# A helical minibinder against a DUF2190 protein

The target was a DUF2190 domain-containing protein from Alphaproteobacteria, possibly one domain of a longer chain. The site was a patch of β-strands and their bordering loops, approached by helices 1 and 4 of a 78-residue minibinder.

Target sequence: MSIRRPNPNTLITGPNDIVDLGGGVAGASITVGAENTNVRAIAIQLKDGQGNDLAVRASVEIAVFADANGDAFVATGGSTGIAVGTDGALLTIVAKKLFRAVSEADGDIDLTWTDTGTEAAYLGVILPSGKVIISAALTNT

Starting binder: SSDRLVDKMLKFIAEMNRKFVANGGLSPEEEEEFKEEFLRYAEEMGDEEFLREVREVFENSPSLNEVFNGLFDILIAR

Structure prediction before any mutation:
């Protein structure tokens, strides 16, 4: 029998029993900071399958929703809207609404939300599984 | 370090993507400058297989959007 090593974050416990130990992104925590002159900091920490901080560079999709259930995209997407801060990188898929994000090697993504208006907005992190994790409101005053 | 260079390259791709989105594309001059500068970063990595992958993305992608995503993919795989 040859020894096979799938992803180093995957445990095979039996022929029909595979546990993902955090080889892929299985969760995220999203922290929305207080508004400071129309800007909020958004800190995203990607998580493995055991709820630990991801310790590898990884990619997720970022959506900007108009509601806390993620039923619709924002109409405008703020003034500047979502931008990358100190950690991470973004590619735009749909302007203001949908992005591909890449974390630092420690699983961190730092974004900002900038809106001079009061548009209702929520950040959704879309995991590879299709699970969507939705932030607290981004809405400015 | 190698992680810092990867981060620089990802951020450079993202910057060019923002310009592409804002301006509805890149001029031929801007596209060539992007390619040349990215290749200089890729050479700095010191990995011939990676450099070959980068060149293939530029040569084989039918659009700049596919270039942006292809370069992201190979950098994330590092």
């Amino acid at each position: 029998m040859s020894i096979r090593r799938p992803n180093p974050n995957t445990l095979i416990t039996g022929p029909n029993d595979i546990v993902d130990l955090g080889g892929g992104v299985a969760g995220a925590s999203i922290t929305v900071g207080a508004e400071n002159t129309n800007v909020r900091a958004i800190a995203i920490q990607l998580k493995d399958g055991q709820g630990n901080d991801l310790a590898v560079r990884a990619s997720v999709e970022i959506a900007v929703f108009a509601d806390a259930n993620g039923d619709a995209f924002v109409a405008t997407g703020g003034s500047t809207g979502i931008a990358v801060g100190t950690d991470g990188a973004l590619l735009t898929i749909v302007a203001k609404k949908l992005f591909r994000a890449v974390s630092e090697a420690d699983g961190d993504i730092d974004l900002t939300w900038t809106d001079t208006g009061t548009e209702a907005a929520y950040l959704g992190v879309i995991l590879p599984s299709g699970k969507v994790i939705i932030s607290a409101a981004l809405t400015n005053t | 370090s190698s992680d810092r260079l990867v981060d620089k390259m990802l951020k450079f791709i993202a910057e060019m993507n923002r310009k592409f989105v804002a301006n509805g594309g890149l001029s031929p001059e801007e596209e060539e400058e992007f390619k040349e500068e990215f290749l200089r970063y890729a050479e700095e990595m010191g990995d011939e297989e990676f450099l070959r992958e980068v060149r293939e993305v530029f040569e084989n992608s039918p659009s700049l959007n596919e270039v942006f995503n292809g370069l992201f993919d190979i950098l994330i795989a590092r």

All structures and binding effects here were predicted by computer, not measured at the bench. Each round mutated the template, the best design up to that point, and was judged against it.

## Helices 1 and 4 on the strands

Round 1 changed the binder's lysine 11 to tyrosine and phenylalanine 72 to histidine. Lys11 had hydrogen-bonded to the backbone of target Thr86 and formed a salt bridge with Glu104, while Phe72 lay against target Ala89, Leu91, Arg100 and Val102. The pair was predicted to be very harmful, and no reliable pose emerged. Losing the charge or making the buried ring polar could each have been responsible.

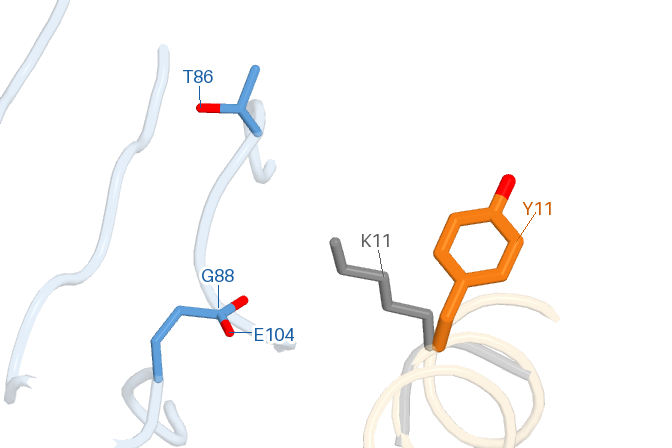
Lysine 11 to tyrosine near target Thr86, Gly88 and Glu104, with the old side chain gray, the new one orange and target residues blue. Here and below, any dashes link polar atoms that lie close in one sampled model; some don't hold up in repeat predictions, and the text doesn't count them.

Round 2 took asparagine 17 to valine and valine 21 to isoleucine. Asn17 had rested on target Leu91 and hydrogen-bonded to the Thr92 backbone, and Val21 also touched Thr92. This was predicted to be severely harmful, leaving the binder's placement uncertain. Valine's side chain cannot hydrogen-bond, which may have mattered, though the two mutations were not separated.

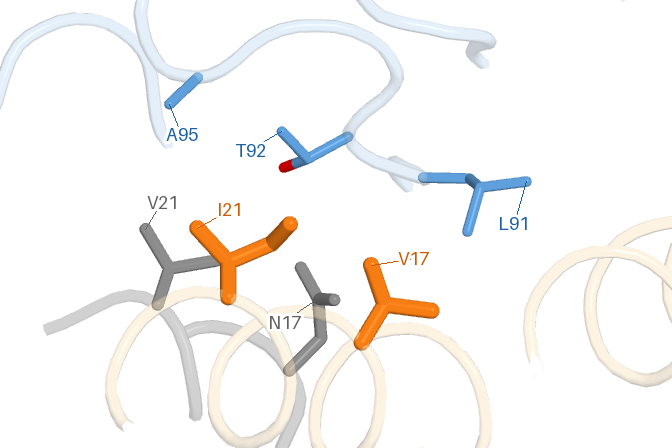
Asparagine 17 to valine and valine 21 to isoleucine beside target Leu91, Thr92 and Ala95.

Round 3 changed alanine 14, which only grazed target Ala89, Leu90 and Leu91, to methionine. The prediction was strongly harmful, without a dependable complex. The helix probably ran too close to the strand to admit a long side chain.

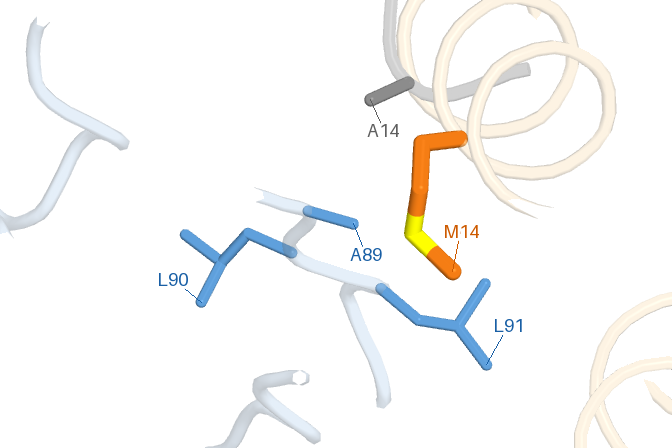
Alanine 14 to methionine facing target Ala89, Leu90 and Leu91.

## Around target Val102 and Ala89

In round 4, isoleucine 76, which sat on target Val102, went to phenylalanine. That was predicted to be very harmful. The ring kept Val102 and also reached target Arg57, Ala58 and Ser59, so more contact did not mean a better fit. Its bulk may have kept helix 4 from seating well.

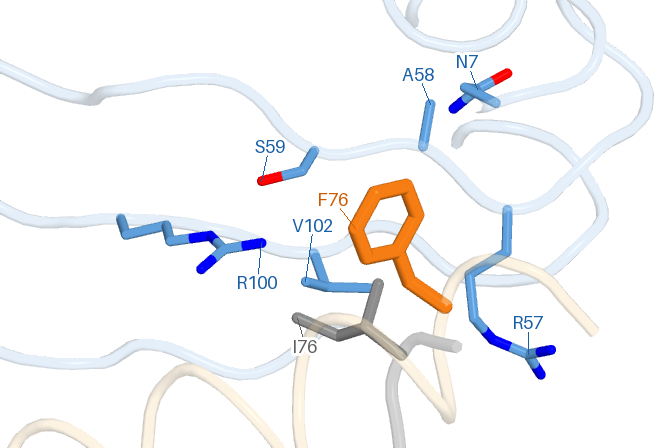
Isoleucine 76 to phenylalanine among target Arg57, Ala58, Ser59 and Val102.

Round 5 changed lysine 11 to leucine and phenylalanine 72 to asparagine, the residues that engaged target Thr86 and Glu104 and the surface around Leu91, respectively. A large harmful effect was predicted, and the binder found no convincing position. As in round 1, an amine and a hydrophobic ring went together, so the blame could not be divided.

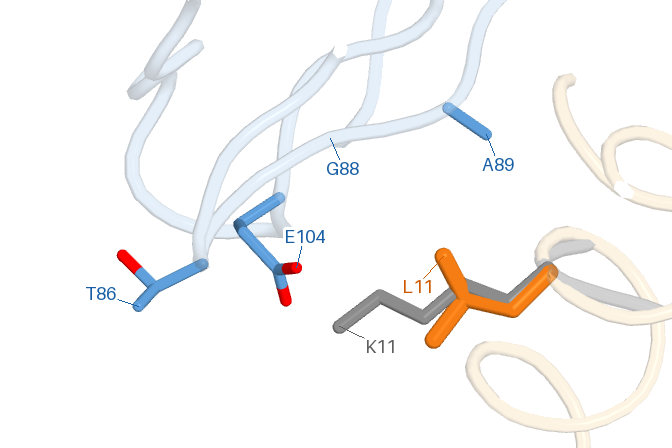
Lysine 11 to leucine near target Thr86, Gly88 and Glu104.

Round 6 combined alanine 14 to phenylalanine with arginine 18 to serine. Ala14 skimmed target Ala89 through Leu91, and Arg18 had no lasting partner on the target. These mutations were predicted to be highly harmful, with no trustworthy pose. Crowding at position 14 would fit the methionine result, although Ser18 might have contributed.

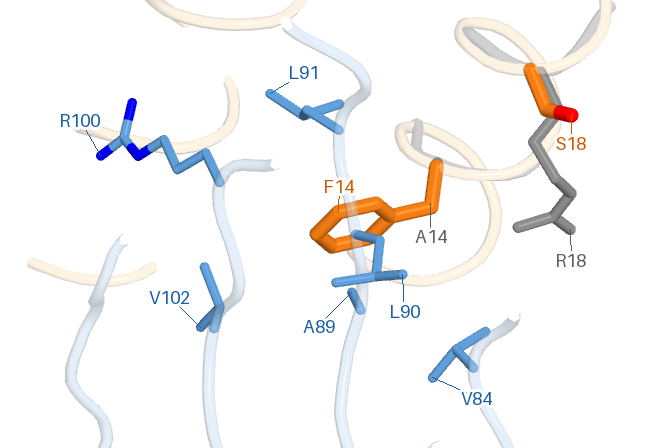
Alanine 14 to phenylalanine and arginine 18 to serine, with target Ala89, Leu90 and Leu91.

## The flanks of the site and helix 3

Round 7 changed aspartate 3 to glutamine and valine 21 to leucine. Asp3 had brushed target Arg57 and Ala105, and Val21 lay on Thr92. The combination was predicted to be very harmful. Yet Gln3 hydrogen-bonded to Arg57 and Leu21 still met Thr92, so the contacts did not explain the loss.

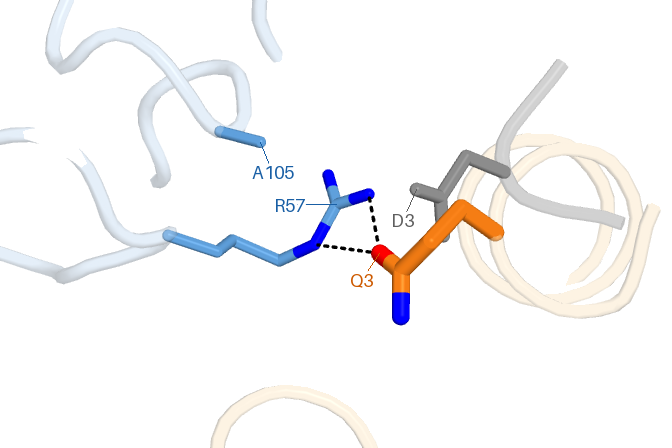
Aspartate 3 to glutamine beside target Arg57 and Ala105.

Round 8 paired aspartate 7 to isoleucine with asparagine 69 to histidine. Asp7 had formed a salt bridge with target Arg57 while lying near the like-charged Glu104, and Asn69 hydrogen-bonded to target Arg100. The predicted effect was strongly harmful. Ile7 scarcely reached Arg57 or Glu104, and His69 lay against Leu91, Ile93 and Arg100. Binder Val6, Lys11 and Phe68 lost contacts while Asn17 and Val21 gained others, suggesting that the binder had shifted without its salt bridge to Arg57.

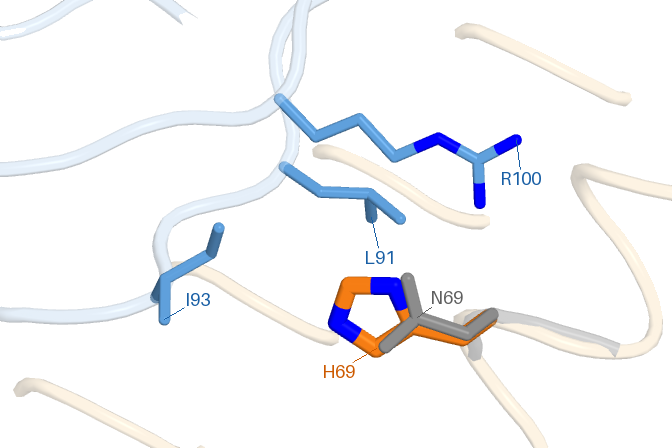
Asparagine 69 to histidine near target Leu91, Ile93 and Arg100.

Round 9 changed phenylalanine 50 to methionine in helix 3, where the old ring made no steady contact with the target. It was predicted to be helpful, and Met50 entered the template. Methionine made no steady contact either, so the interface offered no explanation; altered packing within the binder was one possibility.

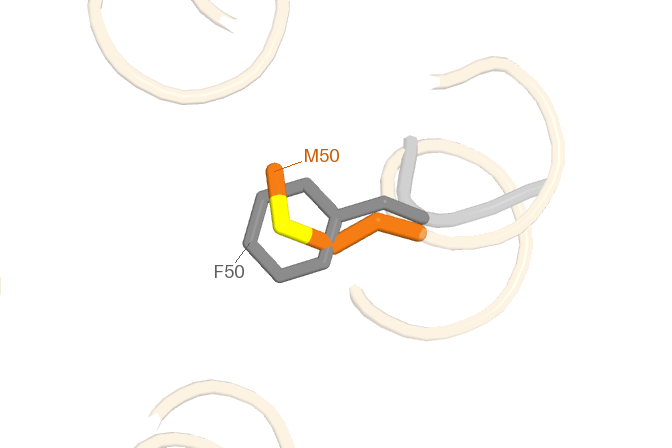
Phenylalanine 50 to methionine, with no target residue close enough to draw.

Round 10 changed valine 6, which leaned on target Arg57, to isoleucine, and asparagine 69, the hydrogen-bond partner of target Arg100, to histidine. Together they were predicted to be helpful, and both were kept. Ile6 stayed on Arg57, and binder Asp3 gained a salt bridge to that arginine. His69 preserved the bond to Arg100 while packing against it and Leu91, as suits a flat, polar ring. Neither mutation could be credited alone, but this made Ile7 the likelier culprit in round 8.

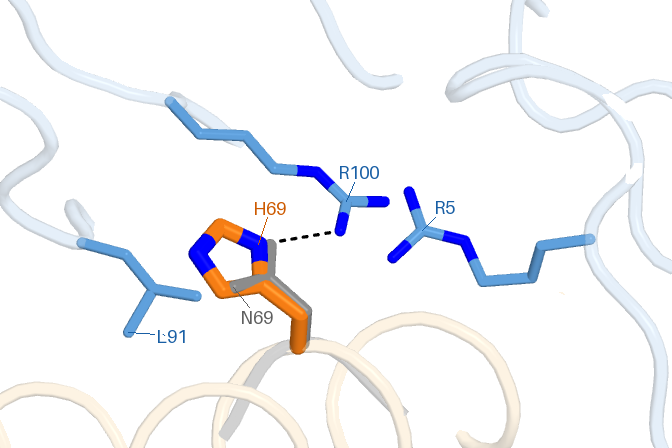
Asparagine 69 to histidine with target Arg5, Leu91 and Arg100.

## The two arginines and the strand backbone

Round 11 took aspartate 7 to asparagine and asparagine 17 to leucine. The former had paired with target Arg57; the latter touched target Leu91 and bonded to the Thr92 backbone. The result was predicted to be severely harmful, and the pose could not be established. Both positions had lost polar chemistry in earlier unfavorable pairs, so either might have mattered here.

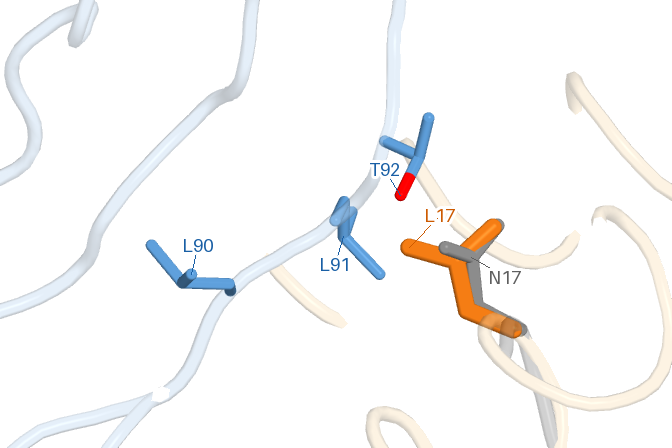
Asparagine 17 to leucine against target Leu90, Leu91 and Thr92.

Round 12 changed phenylalanine 68, which covered target Leu91, to valine, and aspartate 73 to asparagine. In this template, Asp73 touched target Arg5, Leu11 and Leu21 and formed salt bridges with Arg5 and Arg100. The pair was predicted to be very harmful. Val68 still reached Leu91, while Asn73 kept Leu21 and a hydrogen bond to Arg100. A neutral amide probably substituted poorly for an acid between arginines, and the smaller Val68 may have added to the cost.

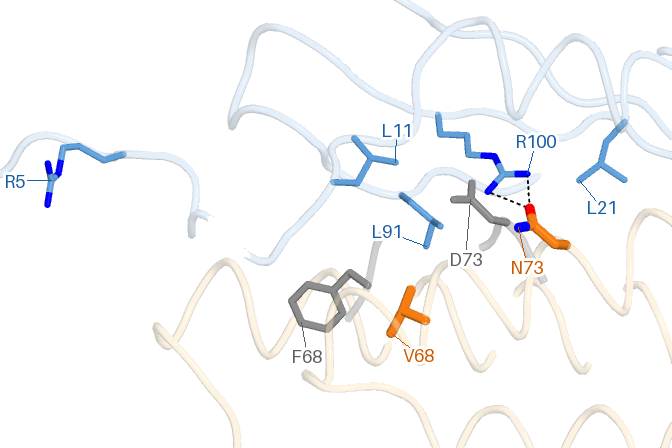
Aspartate 73 to asparagine and phenylalanine 68 to valine, with target Arg5, Leu21, Leu91 and Arg100.

Round 13 changed isoleucine 6 to threonine and the binder's valine 57 to leucine. Ile6 lay on target Arg57, whereas Val57 had no stable target contact. These were predicted to be harmless but no improvement, so the template stood. Thr6 still rested on Arg57 and Leu57 remained out of contact, suggesting some tolerance for small β-branched residues at position 6.

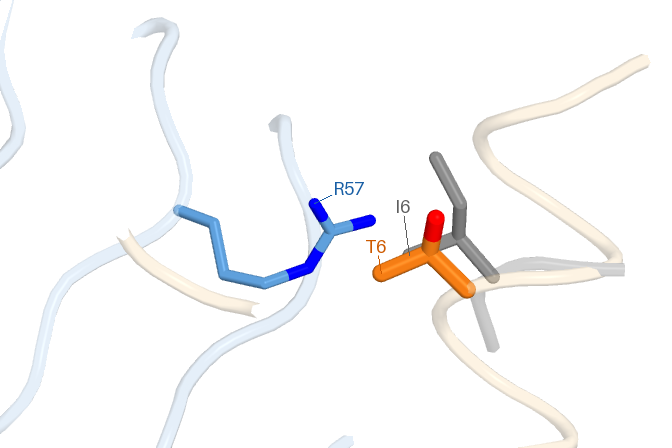
Isoleucine 6 to threonine against target Arg57.

Round 14 combined alanine 14 to serine with isoleucine 76 to valine. Ala14 lightly touched target Ala89 through Leu91, and Ile76 now lay on target Leu21 and Val102. The prediction was helpful, and both mutations joined the template. Ser14 packed against Ala89 and hydrogen-bonded to the Leu90 backbone, while Val76 kept its predecessor's partners and added Ala58. Binder Lys11 gained bonds to the backbone of target Gly85 and Gly88, and the His69 backbone bonded to Arg100. A small hydroxyl and a shorter side chain may together have let the helices settle closer.

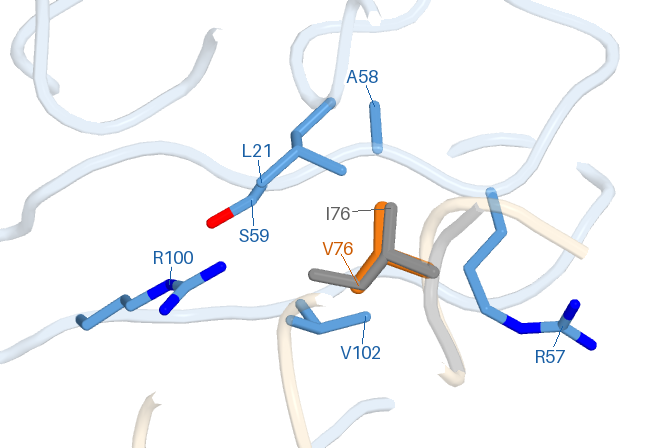
Isoleucine 76 to valine among target Leu21, Ala58 and Val102.

## The surface at target Leu91 and Thr92

Round 15 changed only phenylalanine 68, resting on target Leu91, to valine. This was predicted to be harmful. Valine maintained the contact but presumably buried less of the leucine than the ring had.

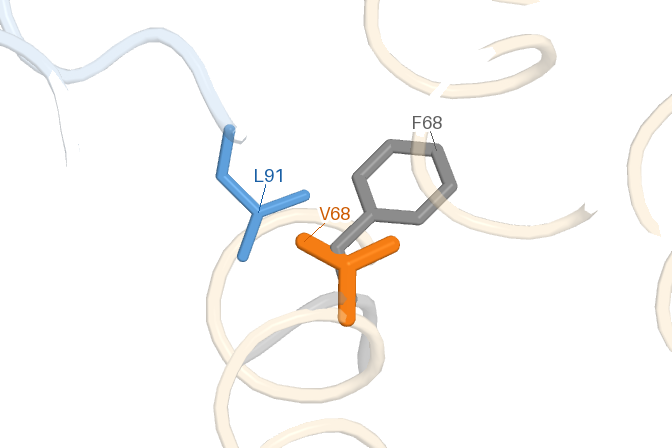
Phenylalanine 68 to valine beside target Leu91.

In round 16, valine 21, which touched target Thr92, went to glutamine. The mutation was predicted to be harmful. Gln21 also lay on Thr92, so the contacts gave no clear reason. Since isoleucine and leucine had appeared in unfavorable pairs, compactness may have mattered here.

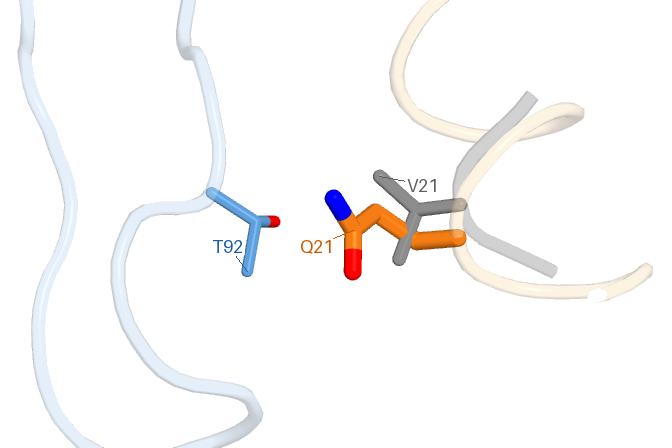
Valine 21 to glutamine beside target Thr92.

Round 17 changed phenylalanine 68 to glycine and phenylalanine 72 to threonine. Both rings had met target Leu91, and Phe72 also spanned Ala89, Leu90, Arg100 and Val102. A harmful effect was predicted. Gly68 hardly touched Leu91 and Thr72 retained only Leu91 and Arg100, although binder Asp73 picked up target Arg5. The likely cost was lost hydrophobic burial, and glycine may also have loosened the helix.

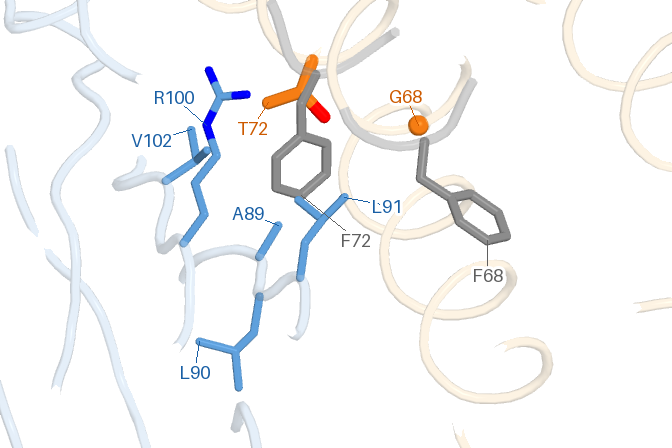
Phenylalanine 72 to threonine and phenylalanine 68 to glycine over target Ala89, Leu91, Arg100 and Val102.

## Target Arg100, Arg57 and the Leu90 backbone

Round 18 changed aspartate 73 to valine. The acid had touched target Leu21 and formed a salt bridge with Arg100. On its own, this was predicted to be harmful. Val73 kept Leu21, but the bridge disappeared, along with binder His69's packing and backbone bond to Arg100 and binder Leu10's contact with Val102. The acid had probably helped position Arg100 for its neighbor.

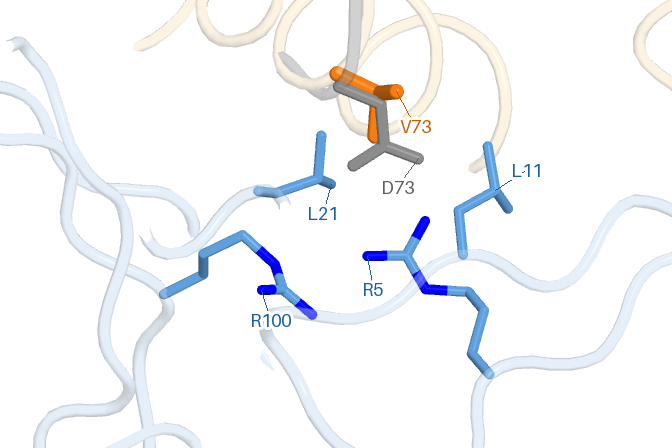
Aspartate 73 to valine near target Leu21 and Arg100.

Round 19 returned isoleucine 6 to valine and serine 14 to alanine. Ile6 had rested on target Arg57, and Ser14 had touched Ala89 and bonded to the Leu90 backbone. The double reversion was predicted to be harmful. Val6 and Ala14 kept the packing, but the Leu90 bond was gone, and binder Lys11 traded target Gly85 and Gly88 for a salt bridge with Glu104. Given the apparent tolerance at position 6, the missing hydroxyl was the likelier cause, though it was not isolated.

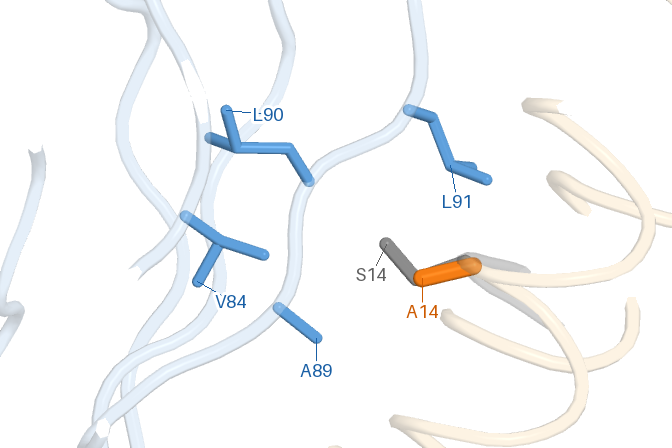
Serine 14 to alanine facing target Ala89, Leu90 and Leu91.

## The assembled complex

The best design was the template from round 14, carrying Ile6, Ser14, Met50, His69 and Val76. It was predicted to be far better than the starting binder, with a confidently modelled interface.

Final binder: SSDRLIDKMLKFISEMNRKFVANGGLSPEEEEEFKEEFLRYAEEMGDEEMLREVREVFENSPSLNEVFHGLFDILVAR

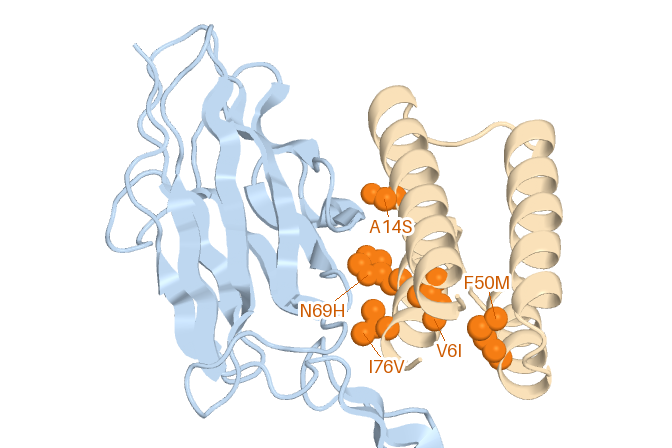
The final complex, with the target pale blue, the binder pale orange and side chains that differ from the start as orange spheres.

## What this target wants

The predictions favored a hydrophobic center with polar anchors around it. Binder Phe68 and Phe72 covered target Leu91 and its neighbors, and every variant that replaced either ring fared worse. Target Val102 took aliphatic side chains from binder positions 10 and 76, with valine at 76 in the best design and phenylalanine strongly disfavored.

Along helix 1, the models favored hydrogen bonds to the target's backbone: Lys11 to the Gly85–Gly88 loop, Ser14 to Leu90 and Asn17 to Thr92. Position 14 needed to stay small, and valine was preferred at 21.

Each flanking arginine was best met by acid plus packing. Binder Asp3, Asp7 and a β-branched residue at 6 served target Arg57, while Asp73 and His69 served Arg100. Much of this evidence came from paired mutations, but the predictions argued against neutralizing those acids, making the backbone-binding residues nonpolar, or adding bulk at 14 and 76.